User: The target is thioredoxin-like protein 4B from Magnoliopsida.

Target sequence: MSYLLNTLTKKREVDSIIKDTIDKVLVLRFGRASDSVCLLLDDVLSKSAREVSKFATIALVDIDSEDVQVYVNYFDITLIPSTIFFFNAHHMKMDSGTADHTKWVGAFHQKQDFIDVVEAIFRGAMKGKLIVNCPLPPERIPKYQLLYKDV

Starting minibinder: PESEYYFGLRRNGSGGRGIRRRRRRQEELEEFEREIDEQEQAVFQKILSAPDDDNESPAMAVLLERKEYRRRLRKYREYLEKLKHQ

A model of the two together, with the target as the first chain:
């Protein structure tokens, strides 16, 4: 592990990091540390954190904490990992050609794909955009189906 | 949706006839998405400013009402993506 990422378990912690991350992209990964796909994503995030630190901050959110369920419900987190992006306390959306622009679902193929995504969000946010186009080719974007069968 | 944002003037502002392009439906979806985003940002700001332990706040009630709209939008986007690849 190249960089230790904070895990947030309380709404107050999530609120504070959203409000206090100024002029940087905030990357919040919702999931579980023990989940196999979360482990793959967290490895990428941990290795990227220092490299993106000038324009992004990364934190983890434990979806099993009762105190963060308002955000699990608001962002409709039904698949893990799900990663949500913010800029200056605004929720940033990204059009990846998938049906849901509100979050990134799944891991990244490689570290550079994550960095490219965060940079695209940062550049879009600096131009005042709230919805940004994904810079990755379609084959590097996870395919998933938004199903509510387990909820 | 927001027909007031898509008056006939948008089609007839330059040529006198409404000439539809192949991408017109995409432009209408993008405008609709921006409008939804504004409403969702307003709800999000209420949740962000709510007291720590108030899961019964007015923002939570609005969130539950909006959840079905979000699901319908996602299903509609899935439908459109399938049509683009037919």

All structures and effects on binding here are computed predictions, not measurements.

The binder's loop residue Asp52 forms a salt bridge with target Arg12 but lies near the negative Asp15. Does Asp52Ser make the binder less effective?

Advisor: No, it is predicted to be about equally effective, so the starting design stays the parent. Serine only grazes target Asp67. Losing an attraction and a repulsion together may cancel out.

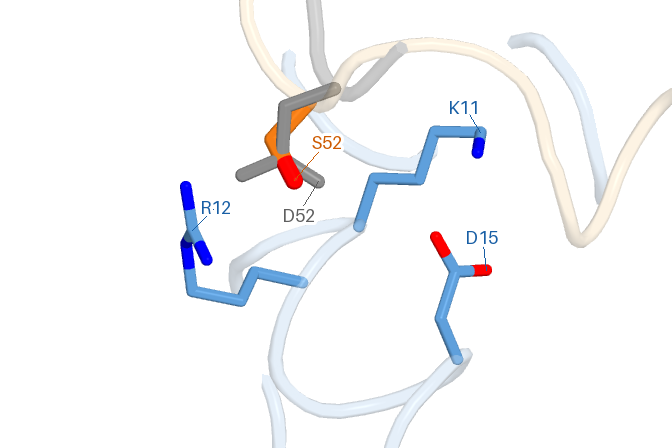
Asp52Ser, with the old side chain gray, the new one orange, and target Lys11, Arg12 and Asp15 blue. Throughout, dashed lines are the polar contacts of just the one model drawn; the text follows the consensus of the predictions, so the two can differ.

User: Arg74, in the binder's second helix, forms salt bridges with target Asp76 and Asp100 and rests against Ala99, Asp100 and Leu146. Describe the change in predicted affinity from Arg74Ala.

Advisor: Predicted affinity holds about steady, and the parent stays. Alanine keeps only target Ala99, while binder Arg66 picks up target Tyr74. The salt bridges seem to offer little net benefit.

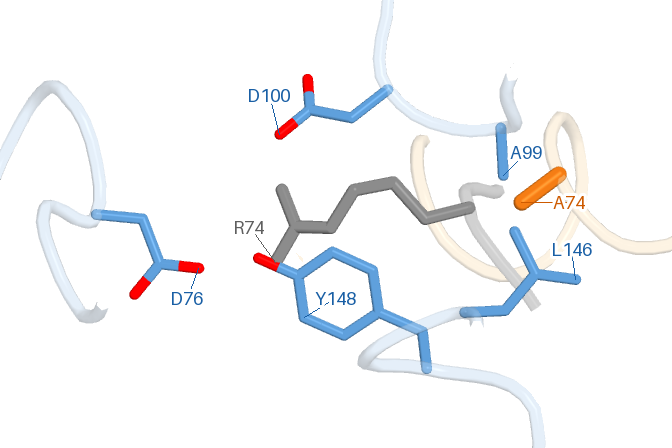
Arg74Ala beside target Asp76, Ala99, Asp100 and Leu146.

User: If that same arginine were replaced to build Arg74Met, would the mutant beat the parent?

Advisor: Most likely, yes: predicted binding improves, and it becomes the parent. Methionine lies against target Ala99, Asp100 and Leu146 without salt bridges. Elsewhere, binder Asn55 gains target Val70, and binder Glu40 loses its bridge to target Lys93. Since alanine brings no gain, a long, uncharged side chain probably suits this patch.

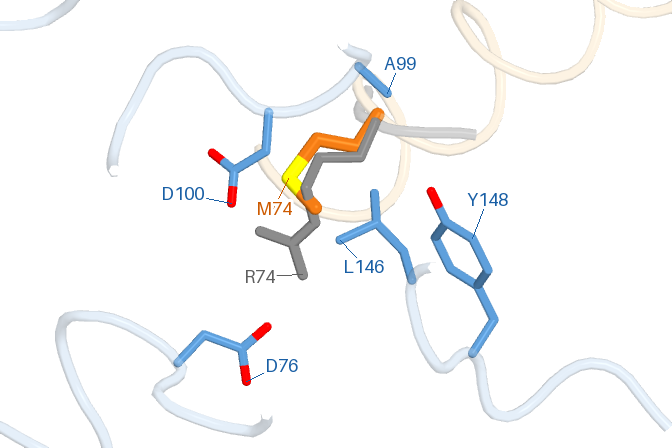
Arg74Met beside target Asp76, Ala99, Asp100 and Leu146.

User: In this parent, the second helix's Lys67 leans on target Tyr74. Does Lys67Gly leave binding unchanged?

Advisor: No, predicted binding goes down. Glycine makes no lasting contact, and binder Met74 and Arg77 lose packing against target Leu146 and Ala99, respectively. Besides removing a side chain, glycine may loosen the helix.

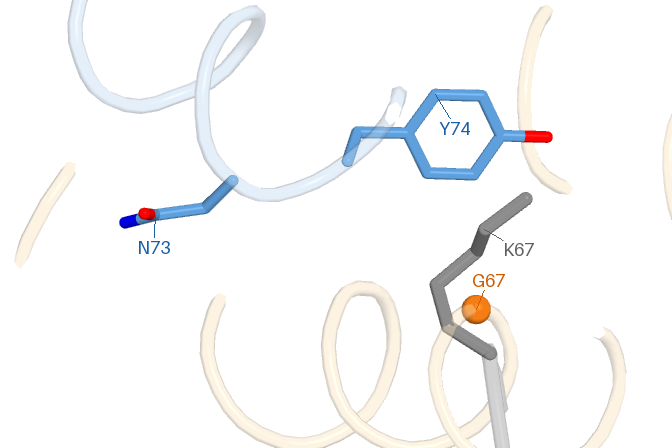
Lys67Gly with target Asn73 and Tyr74.

User: Binder Lys75, on the same helix, touches target Tyr148. How does Lys75Ala affect recognition of the target?

Advisor: Predicted recognition suffers. Alanine has no stable partner, and neighbouring Met74 loses target Leu146. Lysine's long hydrocarbon stem may help seat this end of the helix.

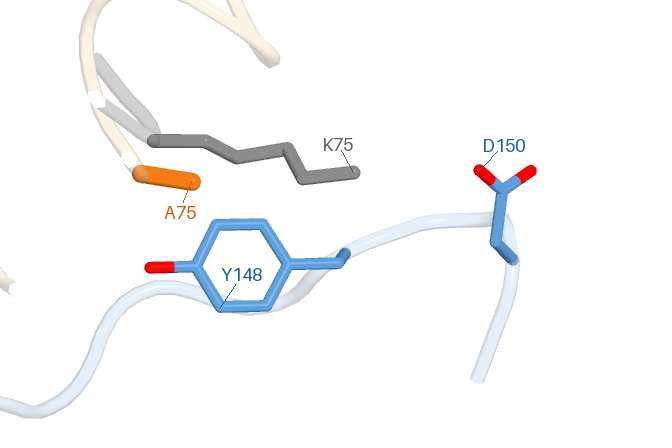
Lys75Ala with target Tyr148 and Asp150.

User: The second helix's Arg70 touches target Thr102 and sits near the similarly charged Lys93. Does Arg70Ala render the binder less effective?

Advisor: Yes, less effective in the prediction. Alanine makes no persistent contact, the binder shifts, and its Glu33 loses a hydrogen bond to target His101. Arginine's role in positioning the binder may outweigh the repulsion.

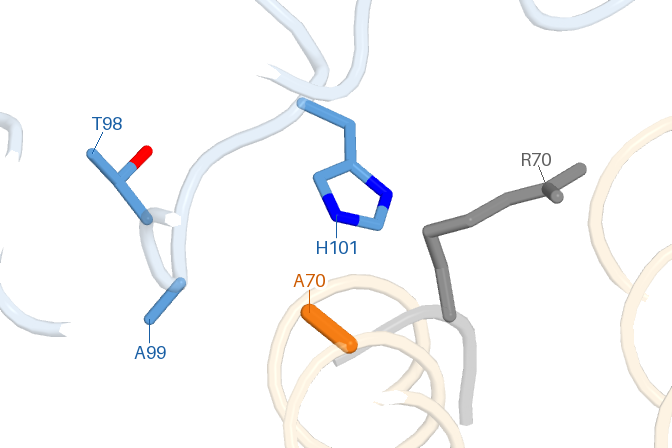
Arg70Ala near target Thr98, Ala99 and His101, with the old binder overlaid on the new pose.

User: Asp37, in the binder's first helix, sits against target Lys93 in a salt bridge. Describe what Asp37Glu does to predicted affinity.

Advisor: Predicted affinity falls. The bridge survives and binder Glu40 regains its own, but other contacts with target His101, Val70 and Tyr74 disappear. Accommodating the longer side chain may disturb the fit elsewhere.

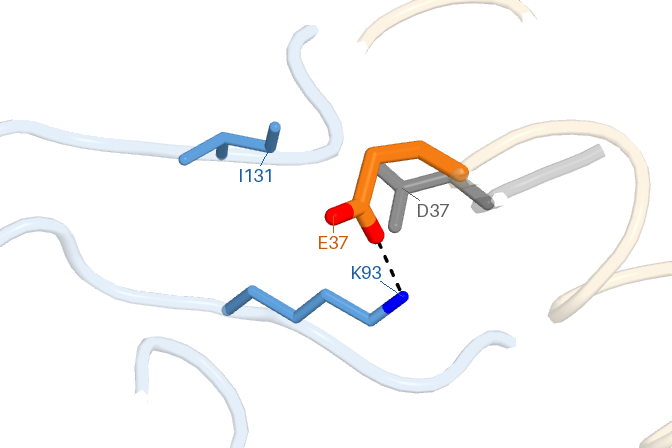
Asp37Glu with target Lys93 and Ile131.

User: The second helix's Glu78 touches target Ala99, Leu146 and Tyr148, hydrogen bonding to the last. Assuming Glu78Asp were built, would it beat the parent?

Advisor: Probably not; it is expected to fall short. Aspartate holds none of those contacts. It has the same charge but is apparently too short to reach.

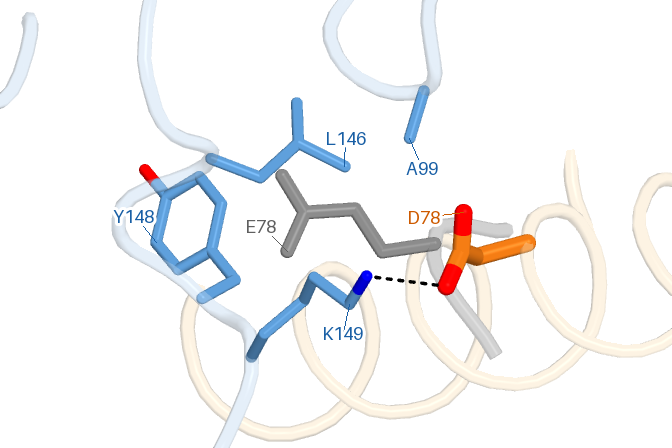
Glu78Asp with target Ala99, Leu146 and Tyr148.

User: The first helix's Glu40 makes a backbone hydrogen bond to target Tyr74. Does Glu40Asp leave binding unchanged?

Advisor: No, predicted binding goes up, and the parent now carries both Arg74Met and Glu40Asp. Aspartate keeps the hydrogen bond and adds packing and a salt bridge with target Lys93. Binder Arg66 gains target Tyr74, which binder Lys67 trades for Asn73 and Asp76. The shorter acid probably presents its charge to the target's lysine better.

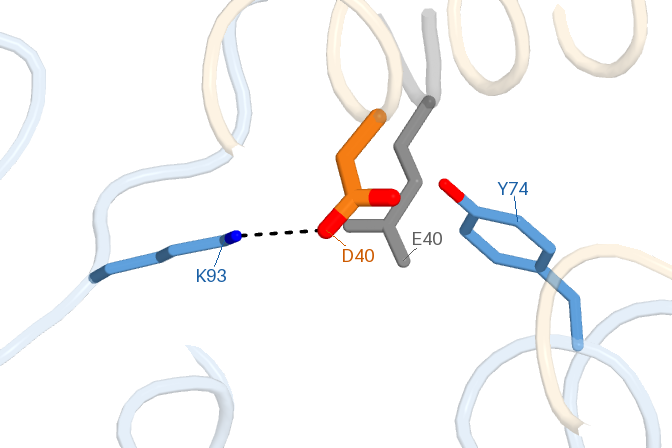
Glu40Asp with target Tyr74 and Lys93.

User: Ile47, on that same helix, nestles against target Tyr71 and Tyr74, with a backbone hydrogen bond to Lys11. I wonder how Ile47Leu affects recognition.

Advisor: Predicted recognition suffers greatly. Leucine retains those partners and adds target Val70, but binder Val43 loses target Tyr74 and binder Phe44 loses target Tyr71. Different branching may upset a closely fitted hydrophobic cluster.

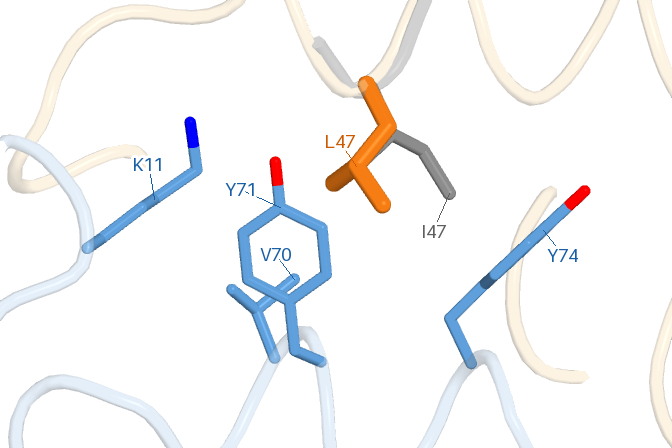
Ile47Leu among target Lys11, Val70, Tyr71 and Tyr74.

User: The second helix's Arg77 rests on target Ala99 and His101, hydrogen bonding to the alanine's backbone and to the histidine. Does Arg77Ile make the binder less effective?

Advisor: Yes, it is predicted to be far less effective. Isoleucine finds no steady partner, and binder Arg70 loses its hydrogen bond to the backbone of target Tyr74. Arginine's reach and hydrogen bond donors probably matter here.

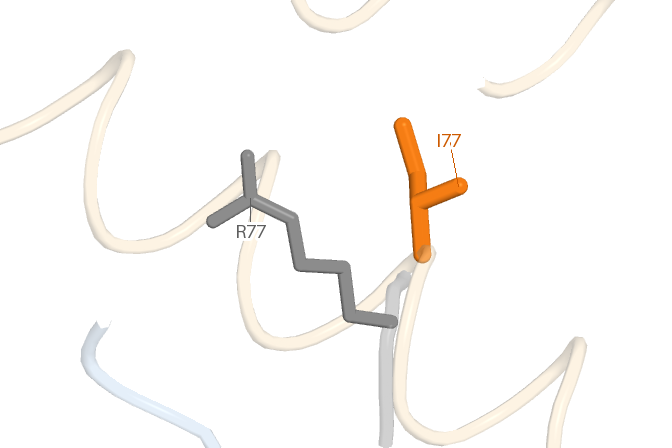
Arg77Ile, with the old binder overlaid on the new pose and no target residue near enough to draw.

User: The first helix's Glu33 now only brushes target His101. Describe the change in predicted affinity from Glu33Arg.

Advisor: Predicted affinity falls sharply. Arginine gains a salt bridge with target Asp95, while binder Lys67 loses packing against target Asn73. These contacts do not explain so large a drop.

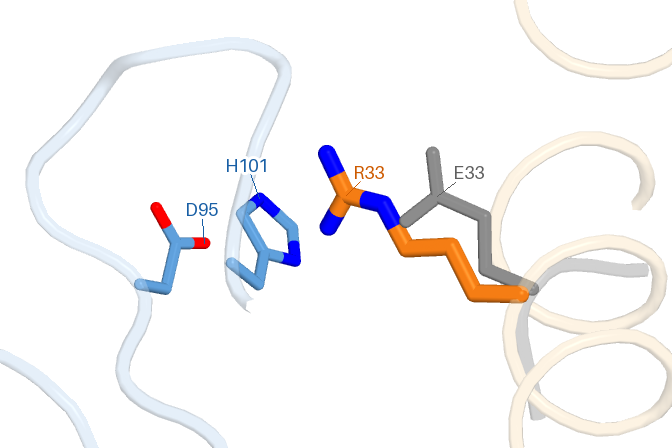
Glu33Arg with target Asp95 and His101.

User: Met60, in the binder's second helix, contacts target Val70. Would a Met60Val mutant beat the parent?

Advisor: Probably not; its predicted binding is weaker. Valine loses steady contact with the target, and binder Arg66 leaves target Tyr74. Methionine's length seems useful for spanning this gap.

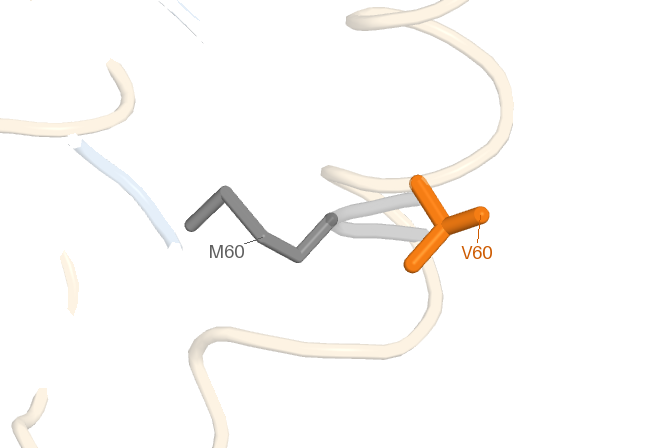
Met60Val, with the old binder superimposed on the new pose and no target residue close enough to show.

User: Binder Lys67 now lies against target Asn73 and Asp76, hydrogen bonding to Asn73. Does Lys67Tyr leave binding unchanged?

Advisor: No, predicted binding drops steeply. Tyrosine keeps only target Asp76, although binder Arg71 and Glu78 gain hydrogen bonds. Taken with the glycine mutant, this suggests that a flexible, positive side chain suits this polar spot.

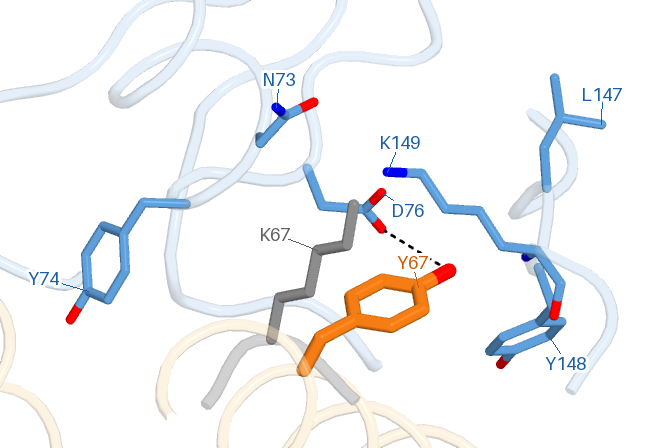
Lys67Tyr with target Asn73, Tyr74, Asp76 and Tyr148.

User: Returning to binder Arg77 and its hydrogen bonds with target Ala99 and His101, help me understand how Arg77Ser affects recognition.

Advisor: Modelled recognition suffers badly. Serine makes no lasting contact, and the binder shifts, losing some packing against target Lys93 and Arg12. As with isoleucine, the likely problem is losing arginine's long-reaching hydrogen bonds, which a small polar group does not replace.

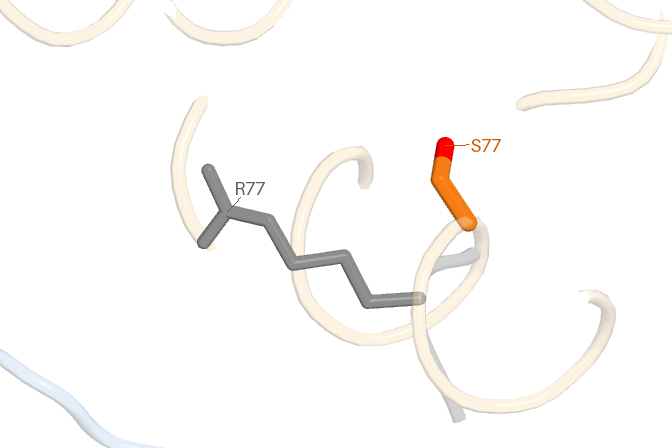
Arg77Ser, with the old binder laid over the new pose and no target residue within drawing range.

User: The binder's loop residue Ala50 just grazes target Lys11. Does Ala50Leu render the binder less effective?

Advisor: Yes, it is expected to be less effective. Leucine's backbone hydrogen bonds to target Lys11, but binder Asp52 loses packing against target Arg12. The added bulk may reshape the loop unfavorably.

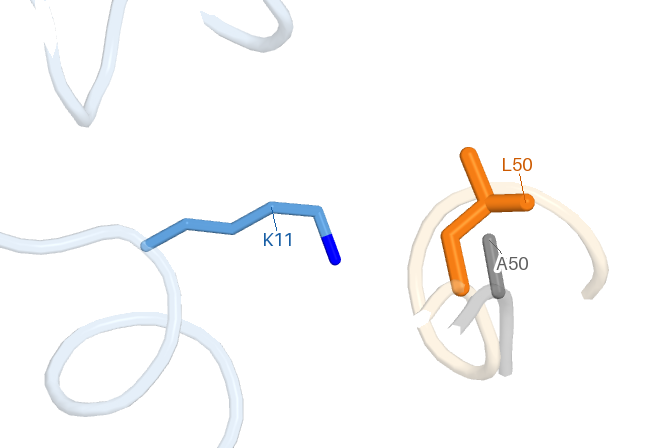
Ala50Leu beside target Lys11.

User: The first helix's Phe44 is surrounded by target Ile18, Tyr71, Tyr74, Phe75, Phe86 and His91. Describe how predicted affinity responds to Phe44Tyr.

Advisor: Predicted affinity falls a long way. Tyrosine hydrogen bonds to target Tyr71 but packs against only that residue and Ile18. Binder Asp40 also loses its hydrogen bond and salt bridge. The hydroxyl probably fits this largely hydrophobic pocket poorly and displaces the ring.

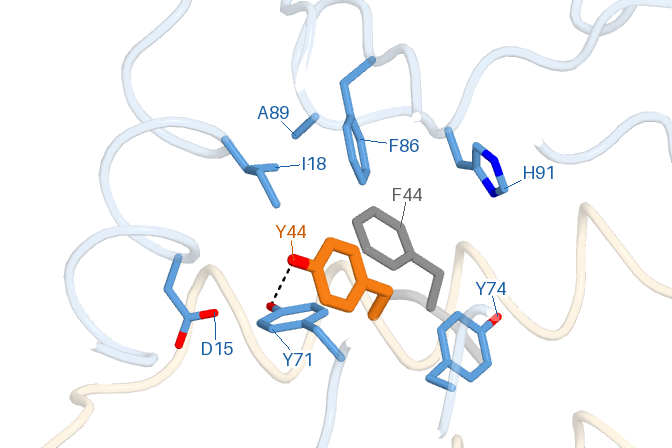
Phe44Tyr among target Ile18, Tyr71, Tyr74, Phe86 and His91.

User: Which design is best overall?

Advisor: The one carrying Glu40Asp and Arg74Met, which is predicted to bind far better than the starting design, with a confidently modelled interface.

Final sequence: PESEYYFGLRRNGSGGRGIRRRRRRQEELEEFEREIDEQDQAVFQKILSAPDDDNESPAMAVLLERKEYRRRLMKYREYLEKLKHQ

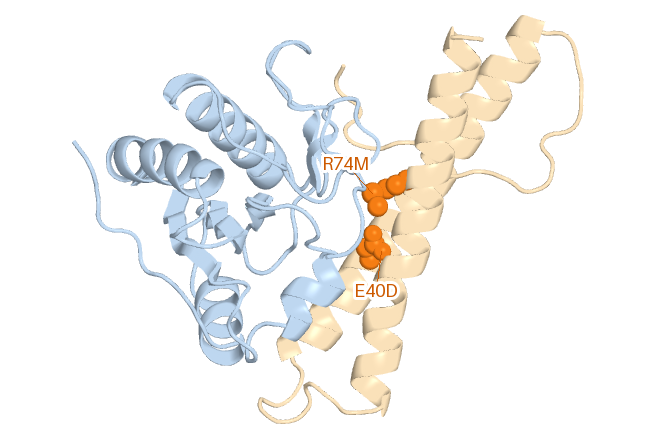
The final complex, with the target pale blue, the binder pale orange, and the Glu40Asp and Arg74Met side chains as orange spheres.

User: What does this target want from a binder?

Advisor: The predictions favor a closely fitted hydrophobic centre on the first helix, with phenylalanine at 44 in the target's aromatic pocket and isoleucine at 47 against target Tyr71 and Tyr74. Beside it, they prefer aspartate to glutamate at 37 and 40, both pairing with target Lys93.

On the second helix they favor reach: methionine at 60 for target Val70, lysine at 67 for target Asn73 and Asp76, uncharged methionine at 74 over target Ala99 and Asp100, and especially arginine at 77 for hydrogen bonds to target Ala99 and His101. Binder Arg70, Lys75 and Glu78 also fare better than the shorter replacements tried, whereas loop position 52 tolerates serine.

The predictions argue against leucine at 50, and most strongly against arginine at 33, tyrosine at 67, shortening Arg77, and even the conservative-looking Phe44Tyr and Ile47Leu in the hydrophobic centre.